# Design review: a nanobody against a bacteriocin immunity protein

The target was a bacteriocin immunity protein.

Target sequence: MITLSGKDLIELLDFISPDRESDPEQLETEVSVIKMDKTFASGEGDIRPPGVYAYLTEYPDEGLYGPLGSAE

Starting nanobody (VHH), numbered sequentially along the chain: QVQLVESGGGLVQSGDSLRLSCTASGRISSFRAVGWYRQAPGKRRELVADIARFGVINYADSVKGRFTISRDNTKDTVYLQMNSLKPEDTAVYYCNAVKFPSKKEYWGKGTQVTVSS

Predicted complex (target, then binder):
């Protein structure tokens, strides 16, 4: 189960669509949201805490945005 | 509509360092990926390094450990720090940026890097 606040949702929206007022096509950006239950290492060796993360659905190897909210 | 302007190229000796800059006329943080390609005479254009908006960085095997890409979103600029330069690094270096979801590509005019032995 993934639980996010309205603040977390606004943060994600701002990250994926920073120019949405002048370029509303950015709102069509598809992201996938996952919950990580354990500390994990990302690509360049960054250690990331448990939590909710987002990635571009079409380009999952380009990285993760997060953590969003608290781990749950 | 978006313009990319490279600077920092030049003639240097083997072992020297150079730092390339690429400044965008728009917000660099809005691109899905920004990076550097190079083309030497008689060779195809090849990826040198890129940095994705979501954070992953890629390097060509030939430059790993010697080159470092970085991004300064407040200046809308991407940098390529090139250390331990070799004559094989001689090429025109091009800045590239890719929009998403439109997938439009933008290219700079390139900057010449020449490394003498």
């Amino acid at each position: 189960m993934i639980t996010l606040s309205g603040k977390d949702l606004i943060e994600l929206l701002d990250f994926i669509s920073p120019d949405r007022e002048s370029d509303p096509e950015q709102l069509e950006t598809e992201v996938s949201v996952i919950k990580m239950d354990k500390t994990f290492a990302s690509g360049e060796g960054d250690i990331r805490p448990p939590g909710v993360y987002a990635y571009l659905t079409e380009y999952p190897d380009e990285g993760l945005y997060g953590p969003l909210g608290s781990a749950e | 509509q978006v313009q990319l302007v490279e600077s920092g190229g030049g003639l240097v000796q083997s072992g020297d360092s150079l730092r390339l800059s690429c400044t965008a006329s728009g917000r660099i943080s809005s691109f899905r990926a920004v990076g550097w390609y190079r083309q030497a005479p008689g060779k195809r254009r090849e990826l040198v390094a890129d940095i994705a908006r979501f954070g992953v960085i890629n390097y060509a095997d030939s430059v790993k450990g010697r080159f470092t890409i970085s991004r300064d979103n407040t200046k809308d600029t991407v940098y390529l720090q090139m250390n331990s330069l070799k004559p094989e690094d001689t090429a025109v270096y091009y800045c590239n940026a890719v929009k998403f979801p439109s997938k439009k590509e933008y290219w700079g005019k390139g900057t010449q890097v020449t490394v003498s032995s």

All structures and binding changes described here were predicted by a computational model, and none was measured.

## Trial 1: F100S + K103S

Both mutations lay in the binder's CDR3, where Phe100 rested against target Thr29, Leu56, Glu58 and Tyr59, and Lys103 formed a salt bridge with target Glu58. Predicted affinity decreased sharply from that of the starting design. The variant could not be placed reliably on the target. Losing the ring, the charge or both could have been responsible.

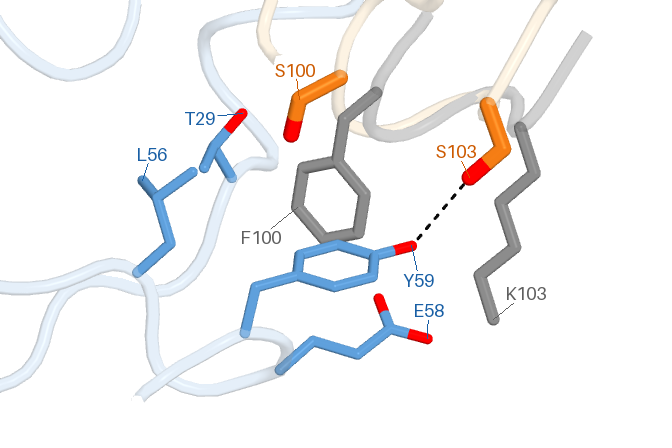
F100S + K103S beside target Thr29, Leu56, Glu58 and Tyr59, with old side chains in gray, new ones in orange and target residues in blue. These views use one predicted model apiece and draw its polar contacts as dashes; a bond that most other predictions lack is treated as absent in the text.

## Trial 2: K103S

Binder Lys103, the partner of target Glu58, became serine while Phe100 stayed in place. This alone was predicted to impair binding severely, and no dependable pose emerged. Serine is short and neutral, so the result suggested that a positive charge reaching Glu58 mattered.

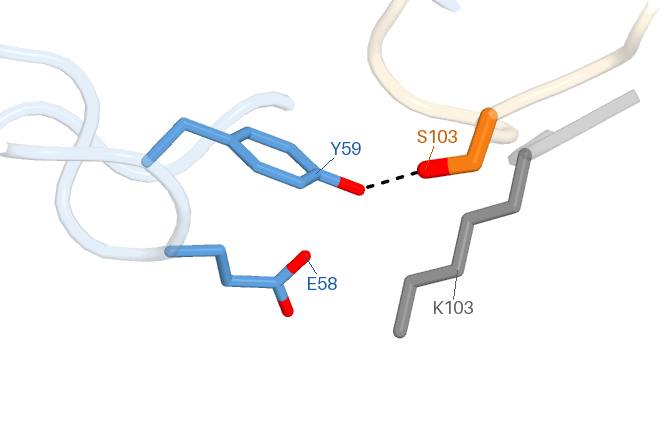
K103S near target Glu58 and Tyr59.

## Trial 3: R27S

In CDR1, binder Arg27 lay against target Pro18, hydrogen-bonded to its backbone and formed a salt bridge with target Asp19. The serine variant scored below the running best, still the starting design, though less drastically than the earlier variants. Its placement was uncertain, but serine probably lacked the reach and charge to hold this target loop.

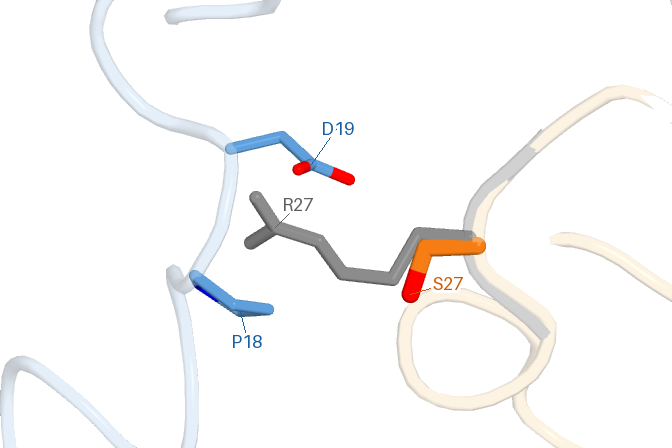
R27S, laid onto the earlier design's pose, with target Pro18 and Asp19.

## Trial 4: S30R + I57R

Arginines replaced binder Ser30 in CDR1, which hydrogen-bonded to target Asp19, and Ile57 in CDR2, which only grazed target Glu44. The pair was predicted to diminish binding greatly, and the model found no convincing arrangement for the complex. Adding positive charge near acidic residues was apparently not enough, and either bulky side chain may have fitted poorly.

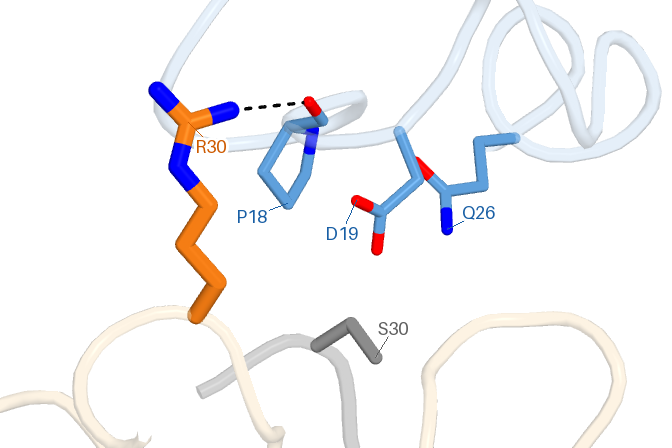
S30R with target Pro18, Asp19 and Gln26.

## Trial 5: G55E

Binder Gly55 in CDR2 shared a main-chain hydrogen bond with target Glu62. With glutamate there, the design scored far below the running best and had no trustworthy pose. The new carboxylate may have repelled Glu62, or the loop may have needed a backbone shape that glycine adopts most easily.

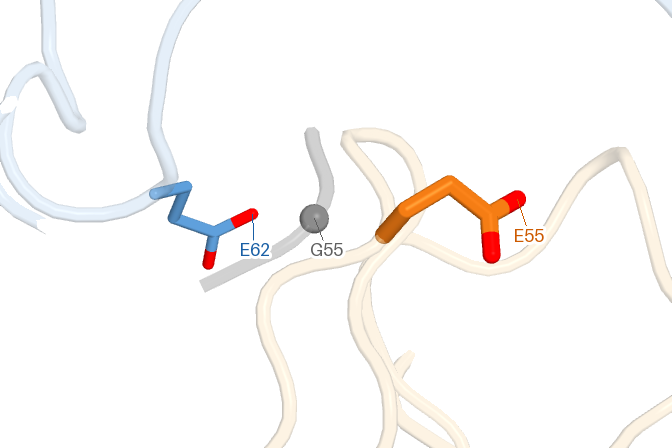
G55E beside target Glu62.

## Trial 6: G55S + I57L

Serine replaced binder Gly55, the backbone partner of target Glu62, and leucine replaced binder Ile57, at the fringe of target Glu44. Predicted affinity again decreased steeply, with the binding geometry left unresolved. Since serine is neutral, the result fitted a need for glycine better than charge repulsion alone, although I57L could also have contributed.

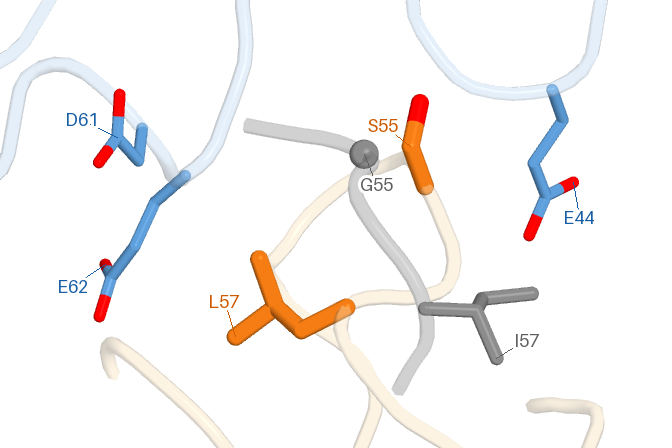
G55S + I57L, laid onto the earlier design's pose, with target Glu44, Asp61 and Glu62.

## Trial 7: R27Y + F54I

Binder Arg27 held target Pro18 and Asp19, while binder Phe54 in CDR2 nestled among target Phe15, Ala54, Tyr55, Leu56, Gly63, Leu64 and Tyr65. Changing them to tyrosine and isoleucine was predicted to impair binding heavily. No new contacts could be assigned with confidence. Tyrosine could not keep the salt bridge, and branched isoleucine probably filled the ring's site poorly, but the effects were not separated.

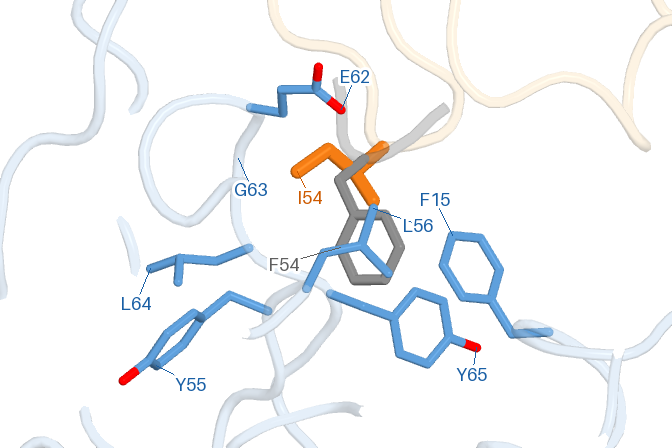
F54I, laid onto the earlier design's pose, among target Phe15, Tyr55, Leu56 and Glu62 through Tyr65.

## Trial 8: I57R + S102A

Both binder residues were peripheral: Ile57 brushed target Glu44, and Ser102 in CDR3 brushed target Glu25. The variant scored far below the running best and did not dock convincingly. Such faint contacts did not explain the loss. I57R, shared with trial 4, was a suspect but was not tested alone.

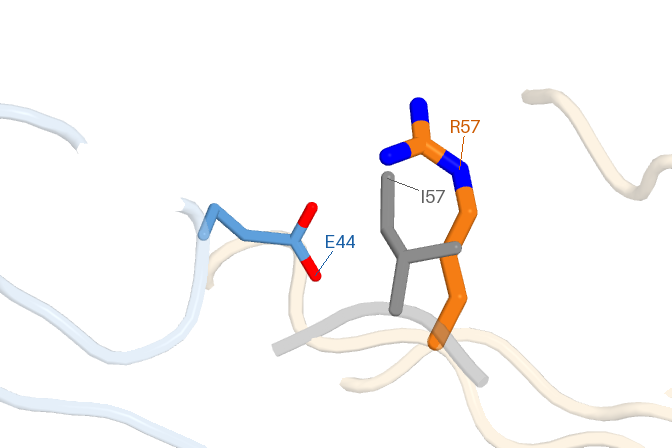
I57R near target Glu44.

## Trial 9: A52K

Binder Ala52 in CDR2 sat against target Glu62. Lysine here was predicted to improve binding, and the variant became the running best. Lys52 kept the contact with Glu62, and binder Phe54 gained a main-chain hydrogen bond with target Leu64. No salt bridge to the lysine appeared, so the benefit may have come from a better-seated CDR2 and general attraction to an acidic surface.

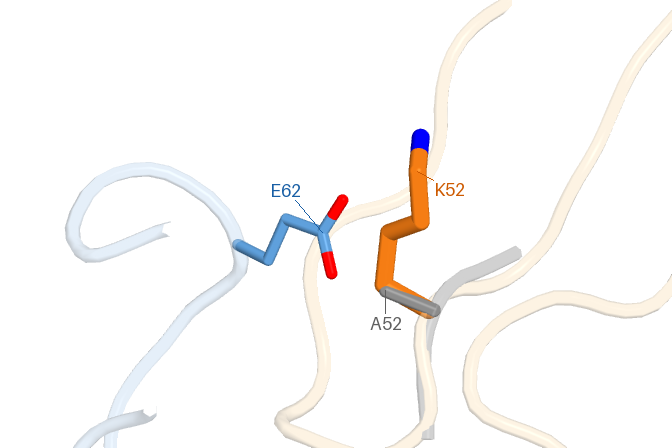
A52K beside target Glu62.

## Trial 10: R53L + F100Y

On the A52K background, leucine replaced binder Arg53, which leaned on target Phe15, and tyrosine replaced binder Phe100, which contacted target Thr29, Leu56, Glu58 and Tyr59. Predicted affinity increased, and both mutations joined A52K in the running best.

Leu53 still met Phe15, while Tyr100 retained the ring's contacts and added a hydrogen bond to Glu58. Binder Lys99 also gained a salt bridge with target Asp19. Leucine plausibly suited its nonpolar neighbor, and tyrosine a site that was partly hydrophobic and partly acidic, but neither mutation could be credited alone.

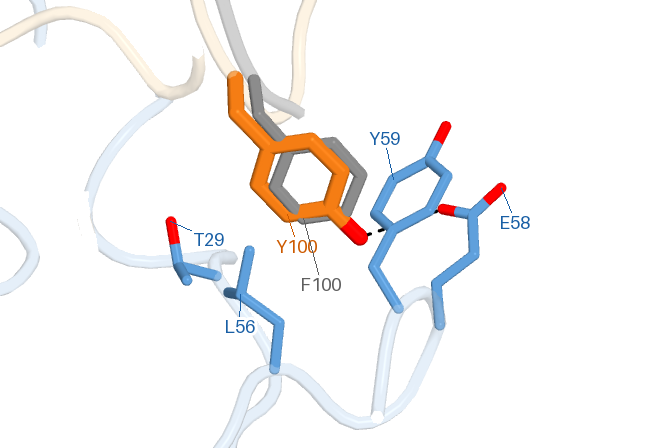
F100Y with target Thr29, Leu56, Glu58 and Tyr59.

## Trial 11: I57N

In the running best, binder Ile57 made no consistent contact with the target. Asparagine there was predicted to diminish binding greatly, leaving the pose in doubt. Target contacts offered no explanation. Isoleucine may have supported the shape of CDR2 within the nanobody, which would also fit the losses in the double mutants carrying arginine or leucine here.

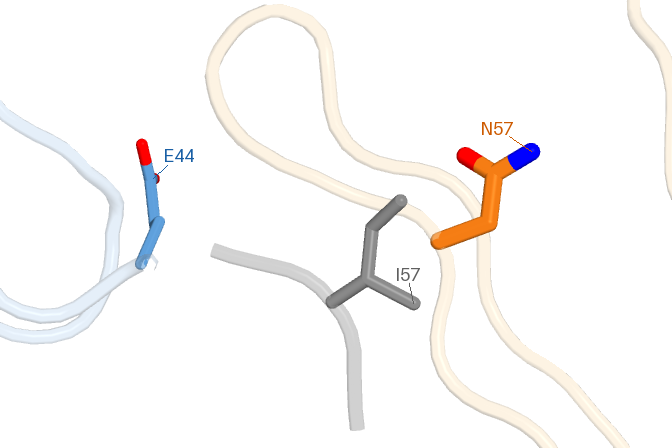
I57N near target Glu44.

## Trial 12: G55N

By this stage binder Gly55 only skimmed target Glu44 and Glu62. The modelled interface deteriorated markedly with asparagine.

Asn55 made little contact beyond a light touch on Glu62. Binder Phe54 and Val56 lost their main-chain hydrogen bonds with target Leu64 and Glu62, respectively, and binder Arg32 lost its packing against Glu62. New contacts with target Asp19 and Asp23 did not compensate. Together with the glutamate and serine variants, this suggested that glycine let the neighboring backbone align with the target.

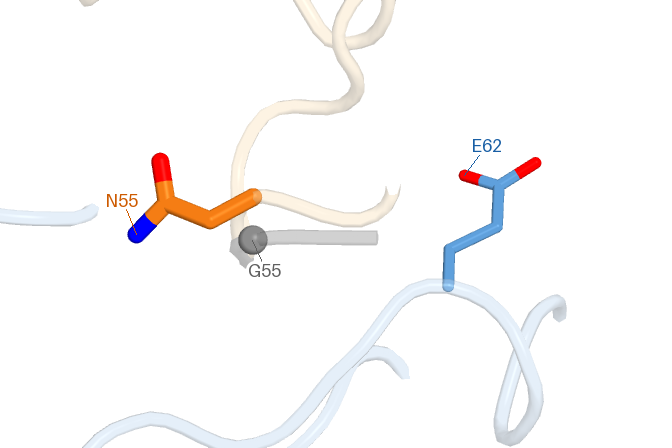
G55N beside target Glu62.

## Trial 13: P101N

Binder Pro101 in CDR3 rested on the target's helical residues Glu25 and Glu28. Replacing it with asparagine was predicted to impair binding strongly.

Asn101 hydrogen-bonded to target Thr29 and the Glu25 backbone, but the hydrogen bonds from binder Tyr100 to target Glu58 and from binder Ser30 to target Asp19 disappeared. Binder Lys99 switched from target Asp19 to Asp23. Proline's rigidity had probably positioned its neighbors in a way the new bonds could not replace.

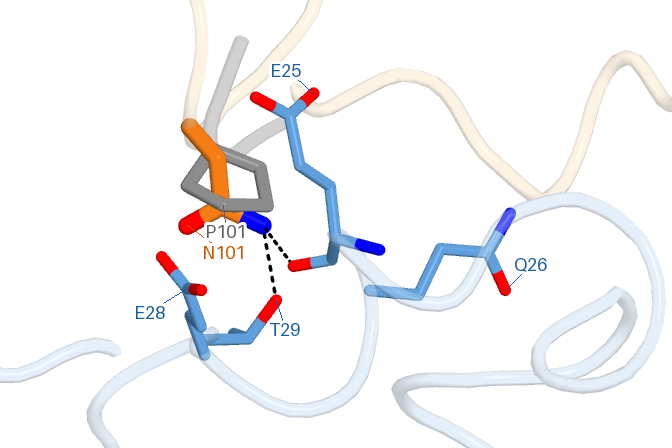
P101N with target Glu25, Gln26, Glu28 and Thr29.

## Trial 14: K52R + S102I

Arginine replaced binder Lys52, which lay against target Glu62, and isoleucine replaced binder Ser102, which scarcely reached target Glu25. This design scored far below the running best, without a credible pose. The broader arginine head or the branched isoleucine may have crowded its loop, but the trial could not show which.

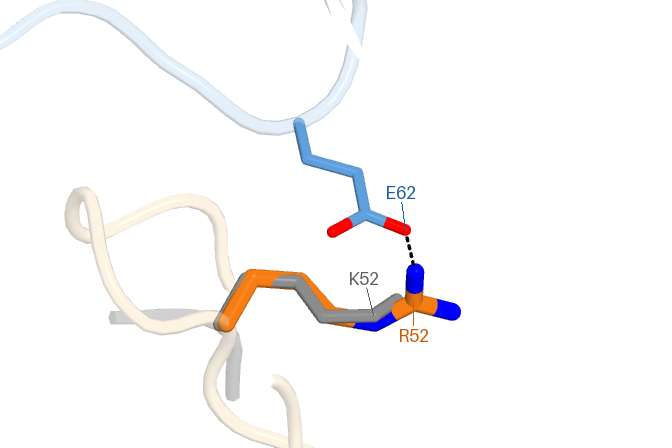
K52R beside target Glu62.

## Trial 15: R32Q

Binder Arg32 in CDR1 stretched along target Leu56, Tyr59 and Glu62, forming a salt bridge with the last. With glutamine, predicted affinity decreased substantially.

Gln32 instead hydrogen-bonded to the backbone of target Ile16 and touched target Pro18, which binder Arg27 released. Binder Leu53 picked up contacts with target Leu56 and Glu62, while binder Phe54 lost target Ala54. The nanobody appeared to have shifted, suggesting that arginine's length and charge helped set its orientation.

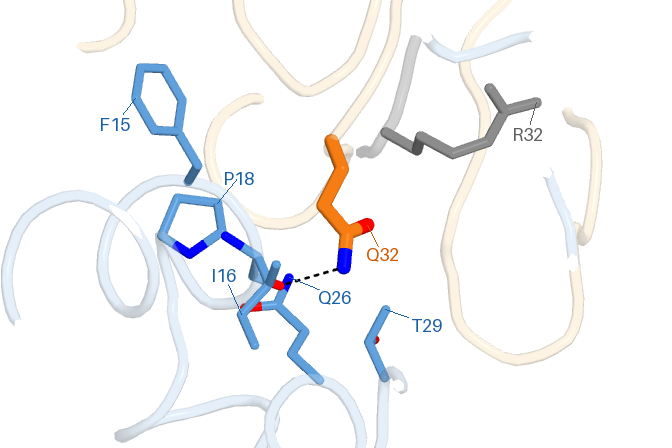
R32Q, with the old binder laid onto the new pose, among target Phe15, Ile16, Pro18, Gln26 and Thr29.

## Trial 16: Y100F + K103S

Both binder residues engaged target Glu58, Lys103 through a salt bridge and Tyr100 through packing and a hydrogen bond. The tyrosine also touched target Thr29, Leu56 and Tyr59. The modelled interface deteriorated severely with the two mutations.

Phe100 settled against target Ile16, Thr29 and Leu56, and Ser103 hydrogen-bonded to target Tyr59, so neither held Glu58. That loss was the likely cause, though K103S had been so damaging alone that the value of the tyrosine hydroxyl remained unclear.

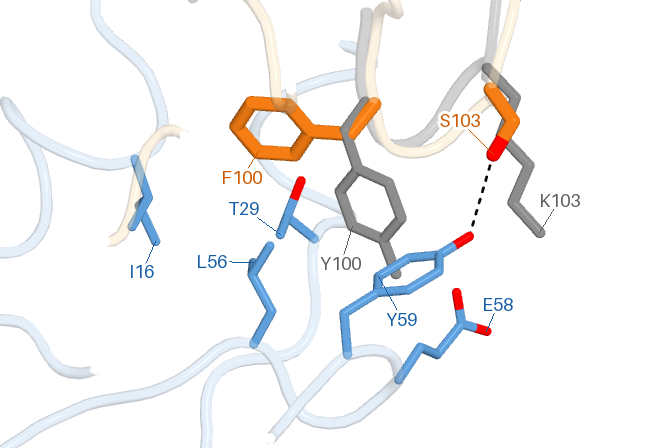
Y100F + K103S with target Ile16, Thr29, Leu56, Glu58 and Tyr59.

## Trial 17: P101K

Lysine took the place of binder Pro101, which contacted target Glu25 and Glu28. The mutation was predicted to diminish binding by a wide margin.

Lys101 kept Glu28 and formed a salt bridge with target Glu30, whose backbone also bonded to binder Tyr100. However, binder Ser30 and Lys99 lost their bonds to target Asp19, and binder Arg27 lost its hydrogen bond to target Pro18. As with asparagine, local gains seemed to cost the arrangement that proline had maintained.

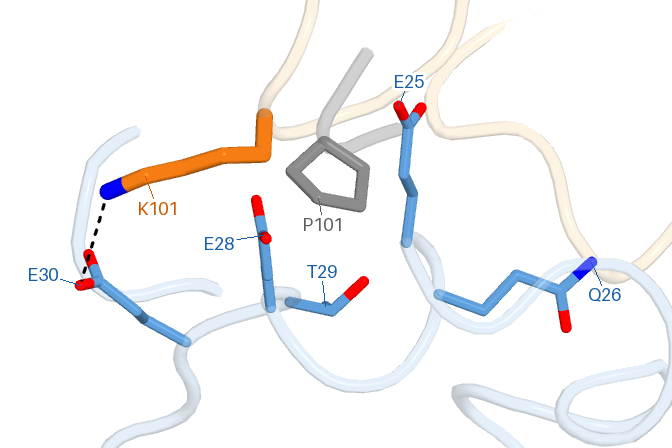
P101K with target Glu25, Gln26, Glu28, Thr29 and Glu30.

## Trial 18: V56G + Y100I

Binder Val56 pressed against target Glu62 and shared a main-chain hydrogen bond with it. Binder Tyr100 covered target Thr29, Leu56, Glu58 and Tyr59 and hydrogen-bonded to Glu58. With glycine and isoleucine in their places, the design scored far below the running best.

Gly56 kept only the backbone bond, Ile100 reached only Thr29 and Leu56, and binder Lys99 lost its salt bridge with target Asp19. Reduced packing at either position could have explained the decline.

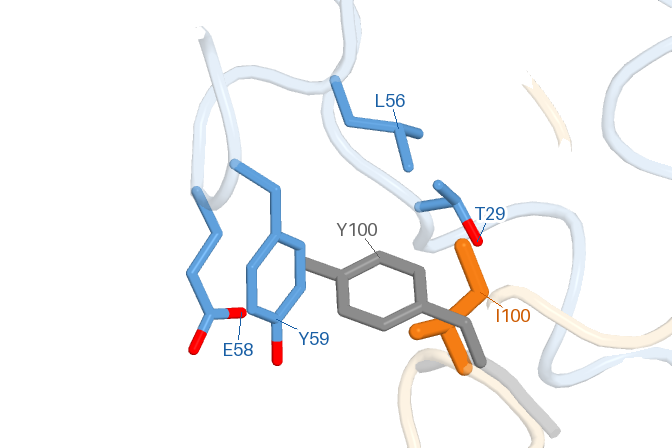
Y100I with target Thr29, Leu56, Glu58 and Tyr59.

## Trial 19: R32W

Tryptophan replaced binder Arg32, which combined a salt bridge to target Glu62 with packing along target Leu56, Tyr59 and Glu62. Predicted affinity decreased greatly.

Trp32 touched the same residues without the charge, and binder Lys52 took up a salt bridge with Glu62. Even so, binder Phe54 and Val56 lost their main-chain bonds to the target, and binder Tyr100 lost its packing against target Glu58. The bulky indole probably displaced CDR2, and like glutamine it could not supply arginine's combination of shape and charge.

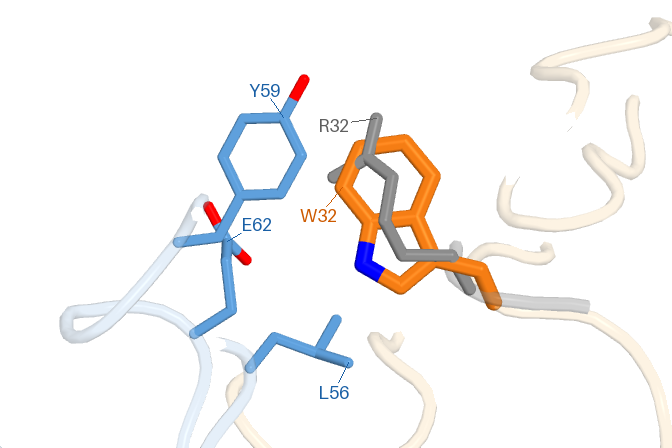
R32W with target Leu56, Tyr59 and Glu62.

## The overall best design

The best design was that of trial 10, carrying A52K + R53L + F100Y. It scored far above the starting design, and its interface was predicted with confidence.

Final sequence: QVQLVESGGGLVQSGDSLRLSCTASGRISSFRAVGWYRQAPGKRRELVADIKLFGVINYADSVKGRFTISRDNTKDTVYLQMNSLKPEDTAVYYCNAVKYPSKKEYWGKGTQVTVSS

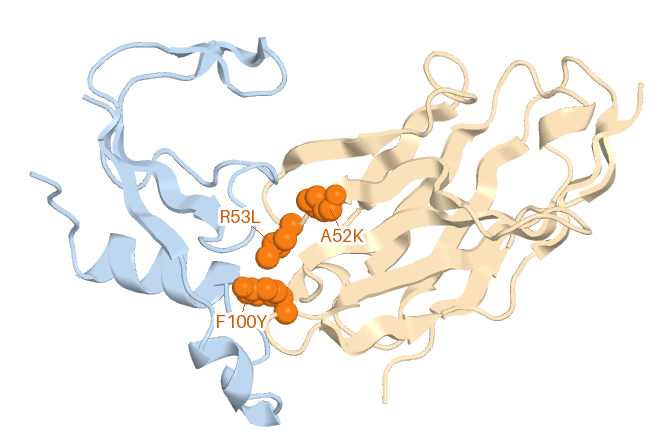
The whole final complex, with the target in pale blue, the binder in pale orange and the side chains of A52K + R53L + F100Y as orange spheres.

## What this target wanted from a binder

The predictions favored aromatic anchors in CDR2 and CDR3. Binder Phe54 occupied the site lined by target Phe15, Leu56, Leu64 and Tyr65, with nonpolar binder Leu53 alongside, while binder Tyr100 reached from target Thr29 to Glu58 and Tyr59. Support for these choices came from contacts and paired mutations only.

They also favored long, positive side chains at particular acidic sites: binder Arg27 and Lys99 at target Asp19, binder Arg32 and Lys52 at target Glu62, and binder Lys103 at target Glu58. Single mutations supported all of these except Lys99, which was never changed. The binder's small, polar Ser30 added a hydrogen bond to target Asp19.

Loop shape appeared equally important. The predictions favored keeping binder Gly55, Ile57 and Pro101, along with the main-chain bonds made by binder Phe54 and Val56. They argued against shrinking the aromatic anchors, removing the paired charges, adding a positive residue merely because an acid lay nearby, or treating a position with little target contact as free to change.